# Mutations in a minibinder against 3,4-dihydroxy-2-butanone 4-phosphate synthase

The target was an archaeal 3,4-dihydroxy-2-butanone 4-phosphate synthase.

Target sequence: MIKRAIESFKKGEIVLIFDDDNRERETDMILAAEFITPQHMTTIRNDAGGLVCVPISSKISDKLGIPFMTDVMEAASDKYPVLTSLSPTDIPYDEKSAFSITVNHRKTFTGITDNDRAYTIKELGLLCKKGNFADFGNNFRSPGHVTLLRASEGHVLKRKGHTEMSVALAEMAGLTEVAVCCEMMDDVTGNSMTTADVAEYAKKNDLVFLSGAELIEGYHEFKDI

Starting binder sequence: MEVFEELLRELAQVRNLEELDRFNRRFDAVMKELKRTGQMGPGAERMKRIIWKMMRRMRYAMQ

Here is the predicted structure of the unmutated complex.
């Protein structure tokens, strides 16, 4: 299964990944940022419907200079004391937020349309692929409509979230470790789409669907650990 | 488009889970044929999405 996921990811296809019954219990649509098109954004908006985020490996995040949002909020808390009051110490499924800053590419108009978000995401992926990190501030502005996520160092070996799974898959595929993820929501129930319904969606759309456990096992093998 | 109008008429006649499962198998066969013959353009993809969502709503209502 993991070999099919890697092959599909290399082609710029969406892969579906369920994390864990003991975590978010959600399936995300995931693809490599360098391959995103406006049509991918339309598919994600219509068939996933969650929050569109861009997972970025720890190494690339350091080169971009992007922080965890919680660190930004802590650094500002003397000036804005409410940020201390909002500290996220009670998250029921996770110890640490992956949220970083939000961005738009400076060439976008509103930043929110399928064209604009695809452009922002694609250009970020290409900037990182080319190693043009010094141009980040020249081409992007913050805040924006594309949420960046900072993966933990060690990927899924440290944290078993979709953020880490996305960049681990990019690494296994030999791609730049900048991905796109979005939760698959259920417009009938108002909850996350069930794995049974995700499996049916995957079959009808010829997409690879795998569990986080399968991905983590494949990553251990890839790293020869 | 004519095939999707026919599918929608058939779906409107579905009354229980057994009939819905039979419809789903027919729906899959039609979608597979449209893909094989290069007829899955953007309009067909939208109709595929609509019918799939309708079937899911019907399944929840019938359970």
């Amino acid at each position: 299964m993991i070999k099919r996921a890697i092959e599909s990811f290399k082609k710029g296809e969406i892969v579906l990944i369920f994390d864990d019954d003991n975590r978010e219990r959600e399936t995300d649509m995931i693809l490599a940022a360098e391959f995103i098109t406006p049509q991918h954004m339309t598919t994600i908006r219509n068939d996933a419907g969650g929050l569109v985020c861009v997972p970025i490996s720890s190494k690339i995040s350091d080169k971009l200079g992007i922080p965890f949002m919680t660190d930004v909020m802590e650094a500002a808390s003397d000036k804005y004391p409410v940020l201390t009051s909002l500290s996220p110490t009670d998250i029921p499924y996770d110890e640490k937020s992956a949220f970083s800053i939000t961005v738009n590419h400076r060439k976008t108009f509103t930043g929110i349309t399928d064209n604009d978000r695809a452009y922002t995401i694609k250009e970020l992926g290409l900037l990182c692929k080319k190693g043009n990190f010094a141009d980040f501030g020249n081409n992007f502005r913050s805040p924006g409509h594309v949420t960046l996520l900072r993966a933990s160092e060690g990927h899924v070996l440290k944290r078993k979230g979709h953020t880490e799974m996305s960049v681990a898959l990019a690494e296994m595929a030999g791609l730049t470790e900048v991905a796109v993820c979005c939760e698959m929501m259920d417009d009938v129930t108002g909850n996350s789409m069930t794995t049974a319904d995700v499996a049916e969606y995957a079959k009808k759309n010829d997409l690879v669907f795998l569990s986080g456990a399968e991905l983590i096992e494949g990553y251990h093998e890839f790293k020869d650990i | 488009m004519e095939v999707f109008e026919e599918l929608l008429r058939e779906l409107a006649q579905v009354r229980n889970l057994e009939e819905l499962d039979r419809f789903n198998r027919r729906f899959d066969a039609v979608m597979k044929e449209l893909k094989r013959t290069g007829q899955m353009g953007p309009g067909a993809e939208r109709m595929k999405r609509i019918i799939w969502k309708m079937m899911r709503r019907m399944r929840y209502a019938m359970q």

All structures and binding effects described here were predicted computationally, and none was measured.

## Candidate 1: F27E, R56H and Y60S

In the starting binder, Phe27 grazed target Lys204, Arg56 formed salt bridges with target Asp186, Asp187 and Asp197, and Tyr60 rested against target Val188 and Thr189. Mutating all three left predicted binding essentially unchanged, so the starting sequence remained the working design. His56 hydrogen-bonded to Asp186 and Ser60 scarcely reached Val188, but a new salt bridge from Glu27 to Lys204 may have offset the lost contacts.

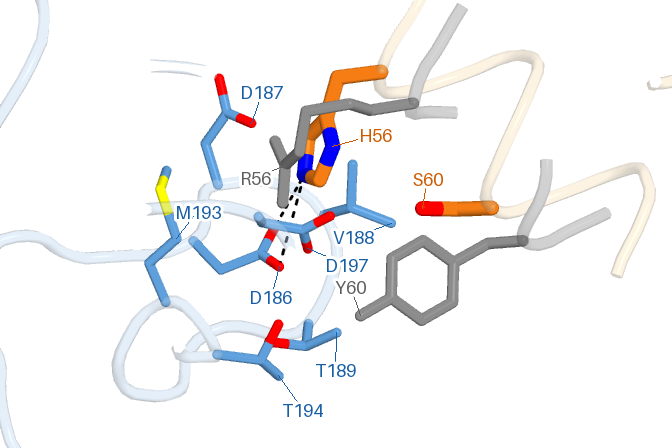
R56H and Y60S near target Asp186, Asp187, Val188, Thr189 and Asp197, with old side chains gray, new ones orange and target residues blue. Dashes in these pictures mark polar contacts in a single prediction; some don't hold up in repeat predictions, and the text doesn't count them.

## Candidate 2: R57Y

Binder Arg57 lay against target Val188. With tyrosine in its place, computed binding stayed about level. The ring covered the same valine, suggesting that this contact did not require a charge.

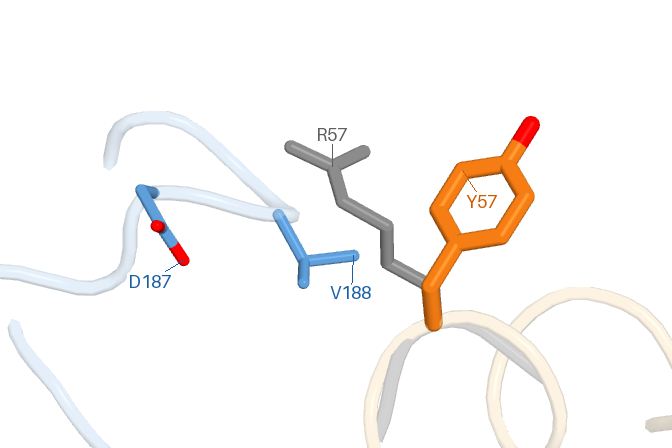
R57Y beside target Asp187 and Val188.

## Candidate 3: N24E, R49Q and R56K

Binder Asn24 hydrogen-bonded to target Glu200 and Lys204, Arg49 paired with target Asp47, and Arg56 engaged the target's aspartate cluster. Predicted binding was greatly reduced, and the candidate could not be placed reliably on the target. Repulsion between Glu24 and Glu200 and loss of the Asp47 salt bridge were both plausible contributors.

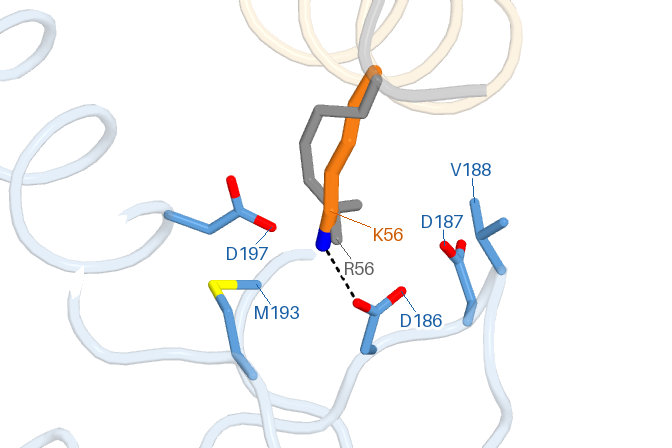
R56K near target Asp186, Asp187 and Asp197.

## Candidate 4: R57K

This mutation kept the charge of binder Arg57, beside target Val188. Predicted binding was effectively unchanged, and the lysine was not adopted. It too leaned on Val188, so the hydrocarbon parts of arginine, lysine and tyrosine apparently served equally well.

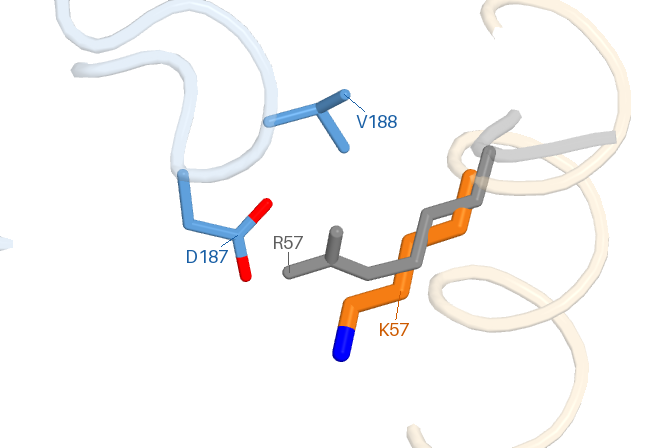
R57K beside target Asp187 and Val188.

## Candidate 5: N24D, K35R and K48Q

Binder Asn24, the partner of target Glu200 and Lys204, was mutated along with two lysines. Lys35 paired with target Asp206, while Lys48 hydrogen-bonded to target Asn205 and the Lys204 backbone. Computed binding went down sharply. No dependable model of the complex emerged, although placing an acid near Glu200 may have played a part.

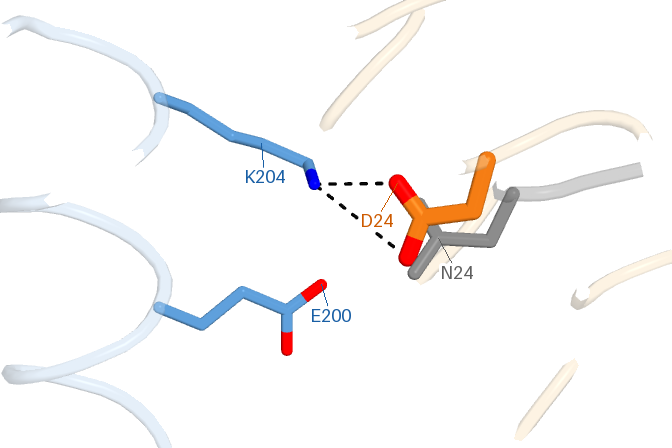
N24D near target Glu200 and Lys204.

## Candidate 6: D28W, R49N and Y60V

Binder Asp28 and Arg49 made salt bridges with target Lys204 and Asp47, respectively, and Tyr60 covered target Val188 and Thr189. Their replacement reduced predicted binding severely and left the binder's position uncertain. Losing both charge pairs while adding a bulky tryptophan could have been responsible.

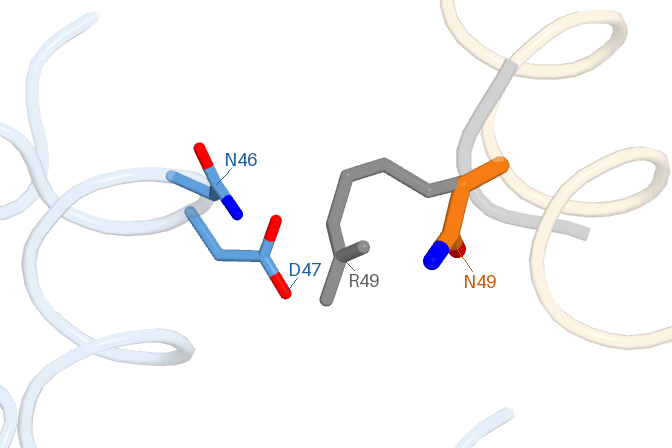
R49N beside target Asn46 and Asp47.

## Candidate 7: E19Q, N24D and Y60F

Binder Glu19 had no persistent target contact, whereas Asn24 bonded to target Glu200 and Lys204, and Tyr60 met target Val188 and Thr189. Computed binding went down. Phe60 preserved the tyrosine's contacts, but binder Arg57 lost its contact with Val188. Asp24 formed a salt bridge with Lys204 while sitting close to the like-charged Glu200. A neutral amide probably suited these oppositely charged neighbours better, consistent with the losses in every candidate carrying an acid there.

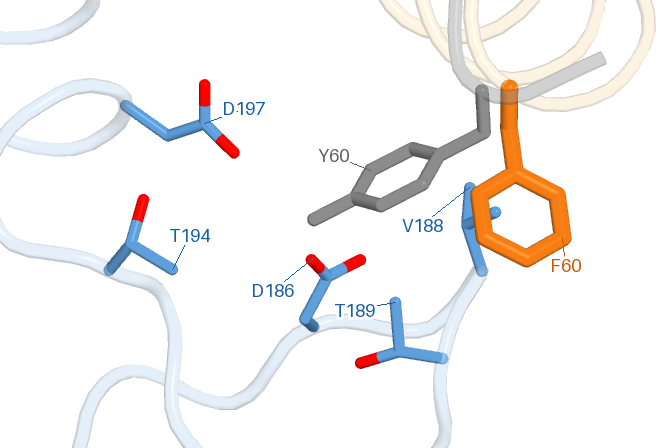
Y60F near target Val188 and Thr189.

## Candidate 8: V14A

Val14 sat in a binder loop and made no lasting contact with the target. Shortening it improved predicted binding, and this candidate became the working design. Ala14 also lacked a target partner. Elsewhere, binder Arg59 gained a salt bridge with target Glu200 and Arg56 met target Val188, while Arg49 lost its packing against target Asp47 but kept the charge pair. The effect was presumably indirect, and the contacts did not reveal how it arose.

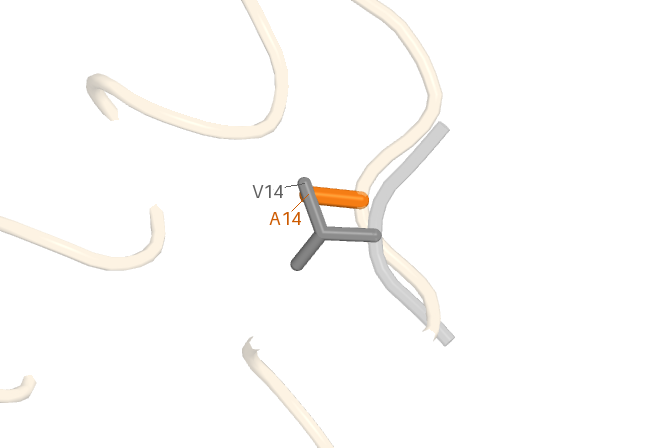
V14A in the binder, with no target residue close enough to be drawn.

## Candidate 9: K48F, R49S and K53S

These mutations removed three positive charges from the binder's third helix. Lys48 had hydrogen-bonded to target Lys204 and Asn205, while Arg49 and Lys53 both touched target Asn46 and paired with target Asp47 and Asp187, respectively. Computed binding went up, and all three mutations joined V14A in the working design.

Phe48 settled against target Tyr201, Lys204 and Asn205, Ser49 hydrogen-bonded to Asp47, and Ser53 to Asp187. Binder Pro42 and Glu45 reached target Gln39, with Glu45 also bonding to target Thr43, although Arg56 lost its salt bridge to target Asp197. Aromatic packing and shorter polar side chains may together have allowed a closer fit, but no mutation was tested alone.

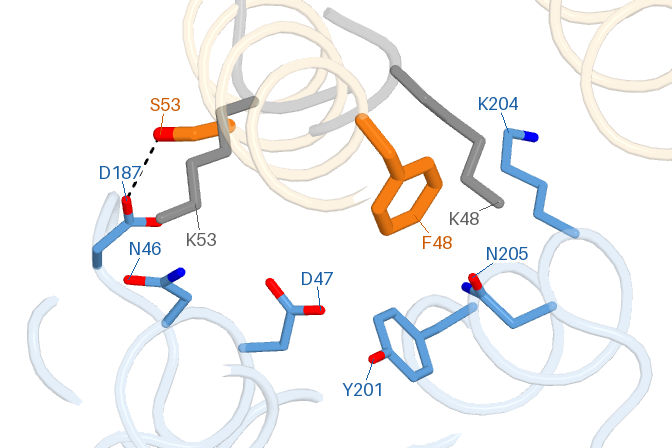
K48F and K53S among target Asn46, Asp187, Tyr201, Lys204 and Asn205.

## Candidate 10: R59K

In the working design, Arg59 on the third helix bridged target Asp197 and Glu200. Substituting lysine greatly reduced predicted binding. The binder shifted, Lys59 paired with target Asp187 instead, and binder Arg56 no longer lay against Asp197. Charge alone seemed insufficient, perhaps because arginine's broad guanidinium group can span two carboxylates more readily than lysine's single amine.

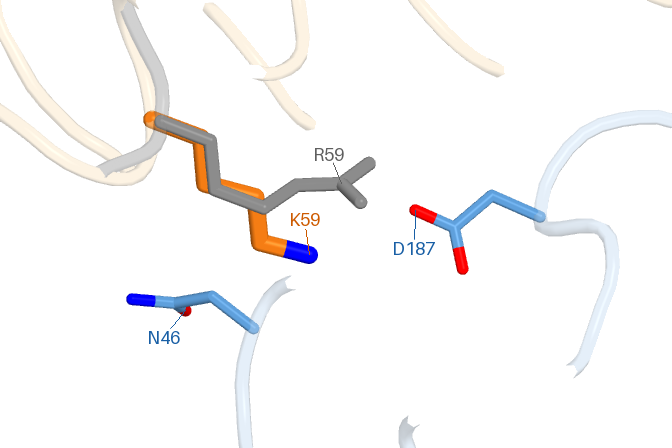
R59K near target Asn46 and Asp187, with the old binder superimposed on the new pose.

## Candidate 11: R46L, W52K and R59Y

Binder Arg46 hydrogen-bonded to target Asn46, Trp52 nestled among target Met193, Asp197, Glu200, Tyr201 and Lys204, and Arg59 paired with Asp197 and Glu200. Computed binding fell steeply, with no trustworthy bound arrangement. Removing both the broad indole surface and the Arg59 salt bridges was a likely cause.

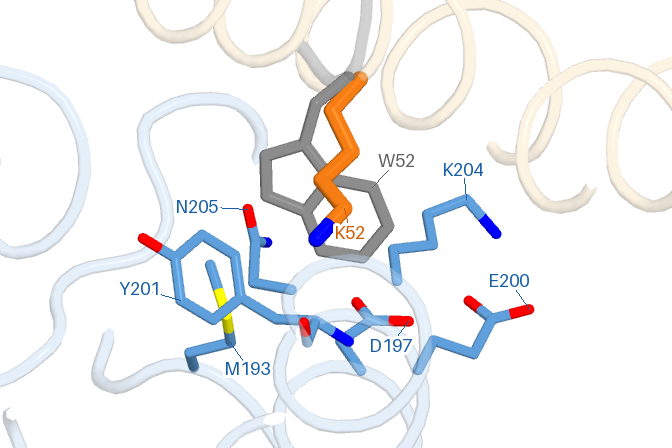
W52K overlaid on the working design's pose, near target Met193, Tyr201 and Lys204.

## Candidate 12: F27D

By this stage, Phe27 on the binder's second helix rested against target Lys204. Aspartate there caused a large reduction in predicted binding, and the complex could not be modelled with confidence. Glutamate had been tolerated in candidate 1, but alongside other mutations and when the ring only brushed Lys204. The ring may since have become more important, or the shorter acid may have suited the helix less well.

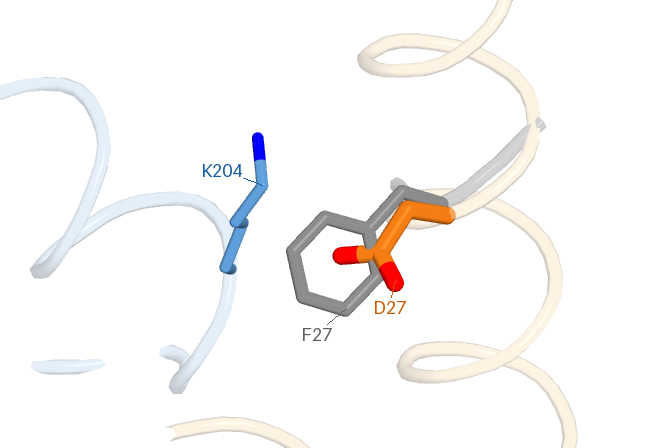
F27D overlaid on the working design's pose, beside target Lys204.

## Candidate 13: D28Y, M31Q and F48Y

Binder Asp28 formed salt bridges with target Lys203 and Lys204, and Met31 and Phe48 both pressed against the latter. Computed binding dropped far below that of the working design. No reliable placement was found, possibly because so much of the surface around Lys204 changed at once.

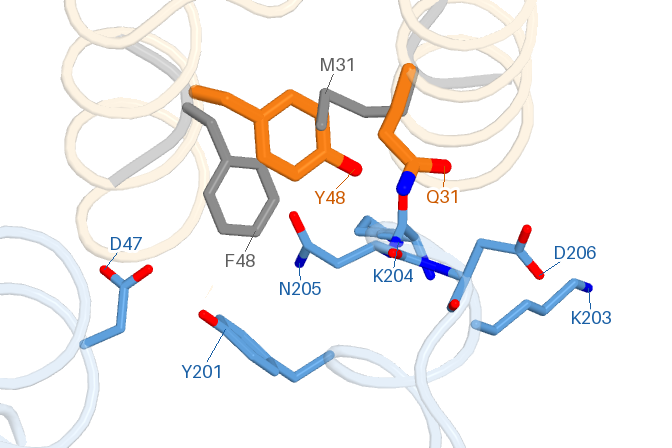
F48Y and M31Q overlaid on the working design's pose, near target Tyr201, Lys204 and Asn205.

## Candidate 14: E5L, P42R and F48E

Glu5, on the binder's first helix, had no regular target partner. Pro42 touched target Gln39, and Phe48 covered target Tyr201, Lys204 and Asn205. Predicted binding was strongly reduced. Leu5 remained unengaged and Arg42 hydrogen-bonded to Gln39, but Glu48 only skimmed Asn205, and binder Phe27 came away from Lys204. Lost aromatic packing offered a plausible, though not isolated, explanation.

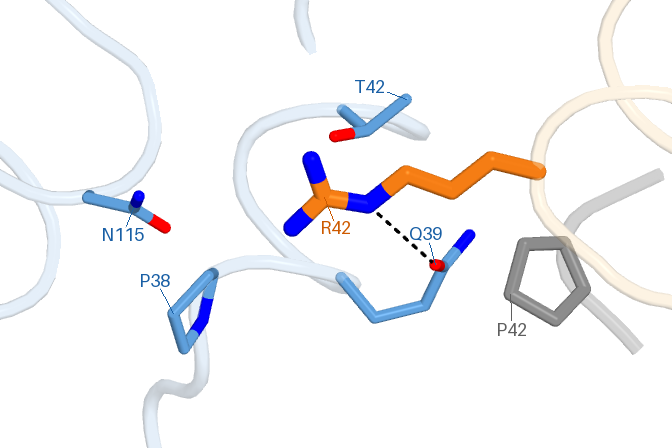
P42R near target Pro38, Gln39, Thr42 and Asn115.

## Candidate 15: R59H

Histidine replaced binder Arg59, the partner of target Asp197 and Glu200. Computed binding went down heavily, and the binding mode was unresolved. Being shorter and mostly neutral, histidine probably could not sustain the salt bridges.

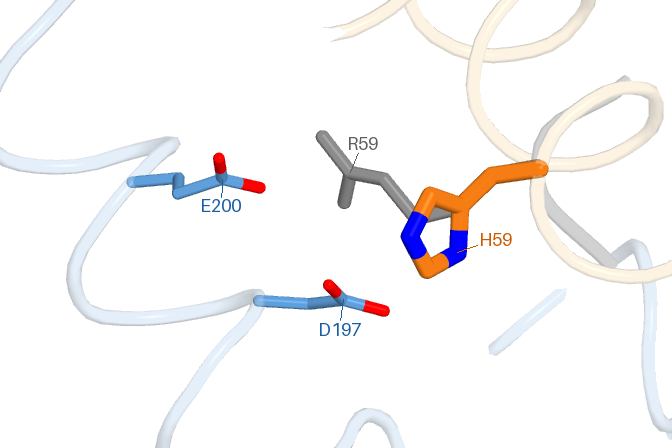
R59H overlaid on the working design's pose, beside target Asp197 and Glu200.

## Candidate 16: R59N

Asparagine put a neutral amide where binder Arg59 had met target Asp197 and Glu200. The reduction in predicted binding was large, and no convincing complex was obtained. Taken with lysine and histidine, this suggested a need for both the charge and the shape of arginine.

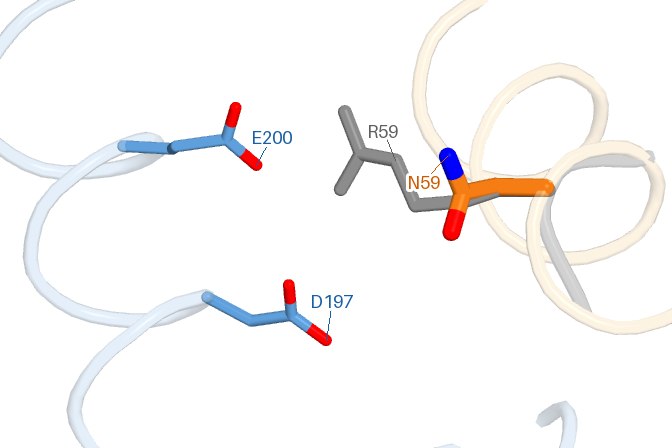
R59N overlaid on the working design's pose, beside target Asp197 and Glu200.

## Candidate 17: F27Y, F48M and S49E

Binder Phe27 and Phe48 both contacted target Lys204, and Ser49 hydrogen-bonded to target Asp47. Predicted binding was much reduced, leaving the new contacts uncertain. Glu49 may have repelled Asp47, and altering both phenylalanines may have loosened the packing.

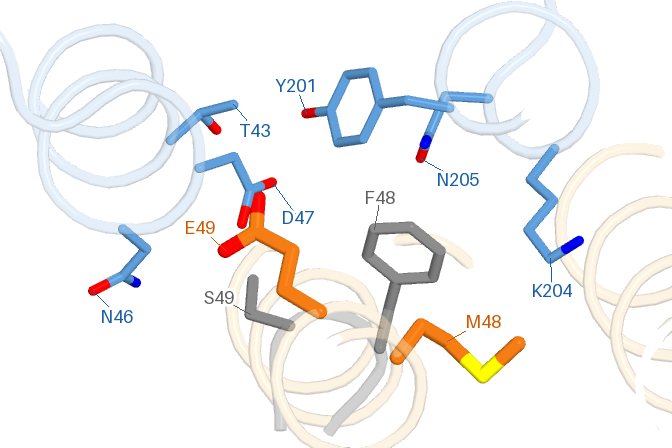
F48M and S49E overlaid on the working design's pose, near target Asp47, Tyr201 and Lys204.

## Candidate 18: E18A, D21A and E45Q

Glu18 and Asp21, on the binder's second helix, had no sustained target contacts, while Glu45 hydrogen-bonded to target Gln39 and Thr43. Computed binding went up, and all three mutations were kept. Neither alanine engaged the target, Gln45 switched to target Asn205, and binder Arg56 lost its packing against target Asp197. Shedding three negative charges may have helped against this acid-rich site, though that effect could not be separated from the new hydrogen bond.

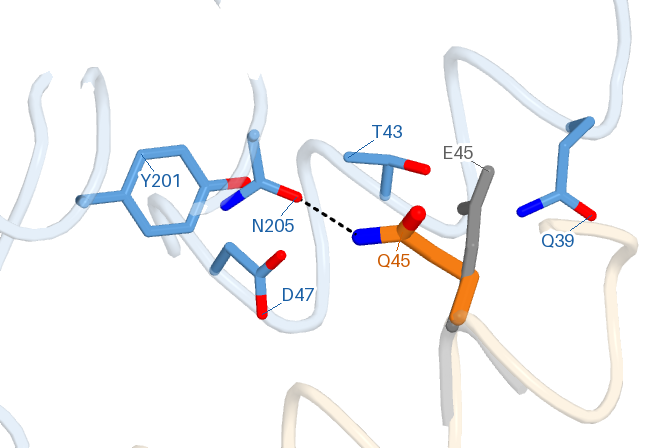
E45Q among target Gln39, Thr43, Asp47, Tyr201 and Asn205.

## The design carrying V14A, E18A, D21A, E45Q, K48F, R49S and K53S

Candidate 18 was the best design overall, with a confidently modelled interface and predicted binding greatly improved over the start.

Final binder sequence: MEVFEELLRELAQARNLAELARFNRRFDAVMKELKRTGQMGPGAQRMFSIIWSMMRRMRYAMQ

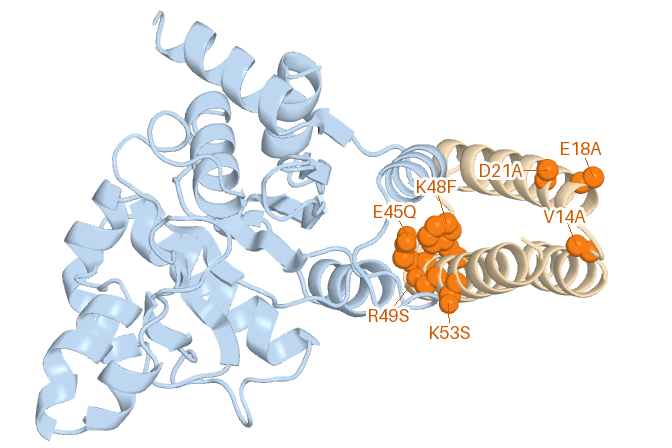
The final complex, with the target pale blue, the binder pale orange and side chains that differ from the start shown as orange spheres.

The predictions favored an interface built on the binder's second and third helices, with a nonpolar centre. Binder Trp52 and Phe48 covered target Tyr201 and Lys204, and binder Phe27 and Met31 flanked the same lysine. Around this centre they favored complementary polar groups. The clearest was binder Arg59 against target Asp197 and Glu200, where every single replacement sharply lowered computed binding. Binder Asp28 paired with target Lys203 and Lys204, Arg56 with target Asp186 and Asp187, and neutral Asn24 with target Glu200 and Lys204. Binder Gln45, Ser49 and Ser53 supplied uncharged hydrogen-bonding groups, although their support came only from combined mutations.

The edge near target Val188 appeared more permissive, accepting arginine, lysine or tyrosine at binder position 57 in the starting design. The predictions disfavored aspartate at binder position 27, combinations that placed acids at 24, 48 or 49, and combinations that removed Asp28, Phe48 or Trp52.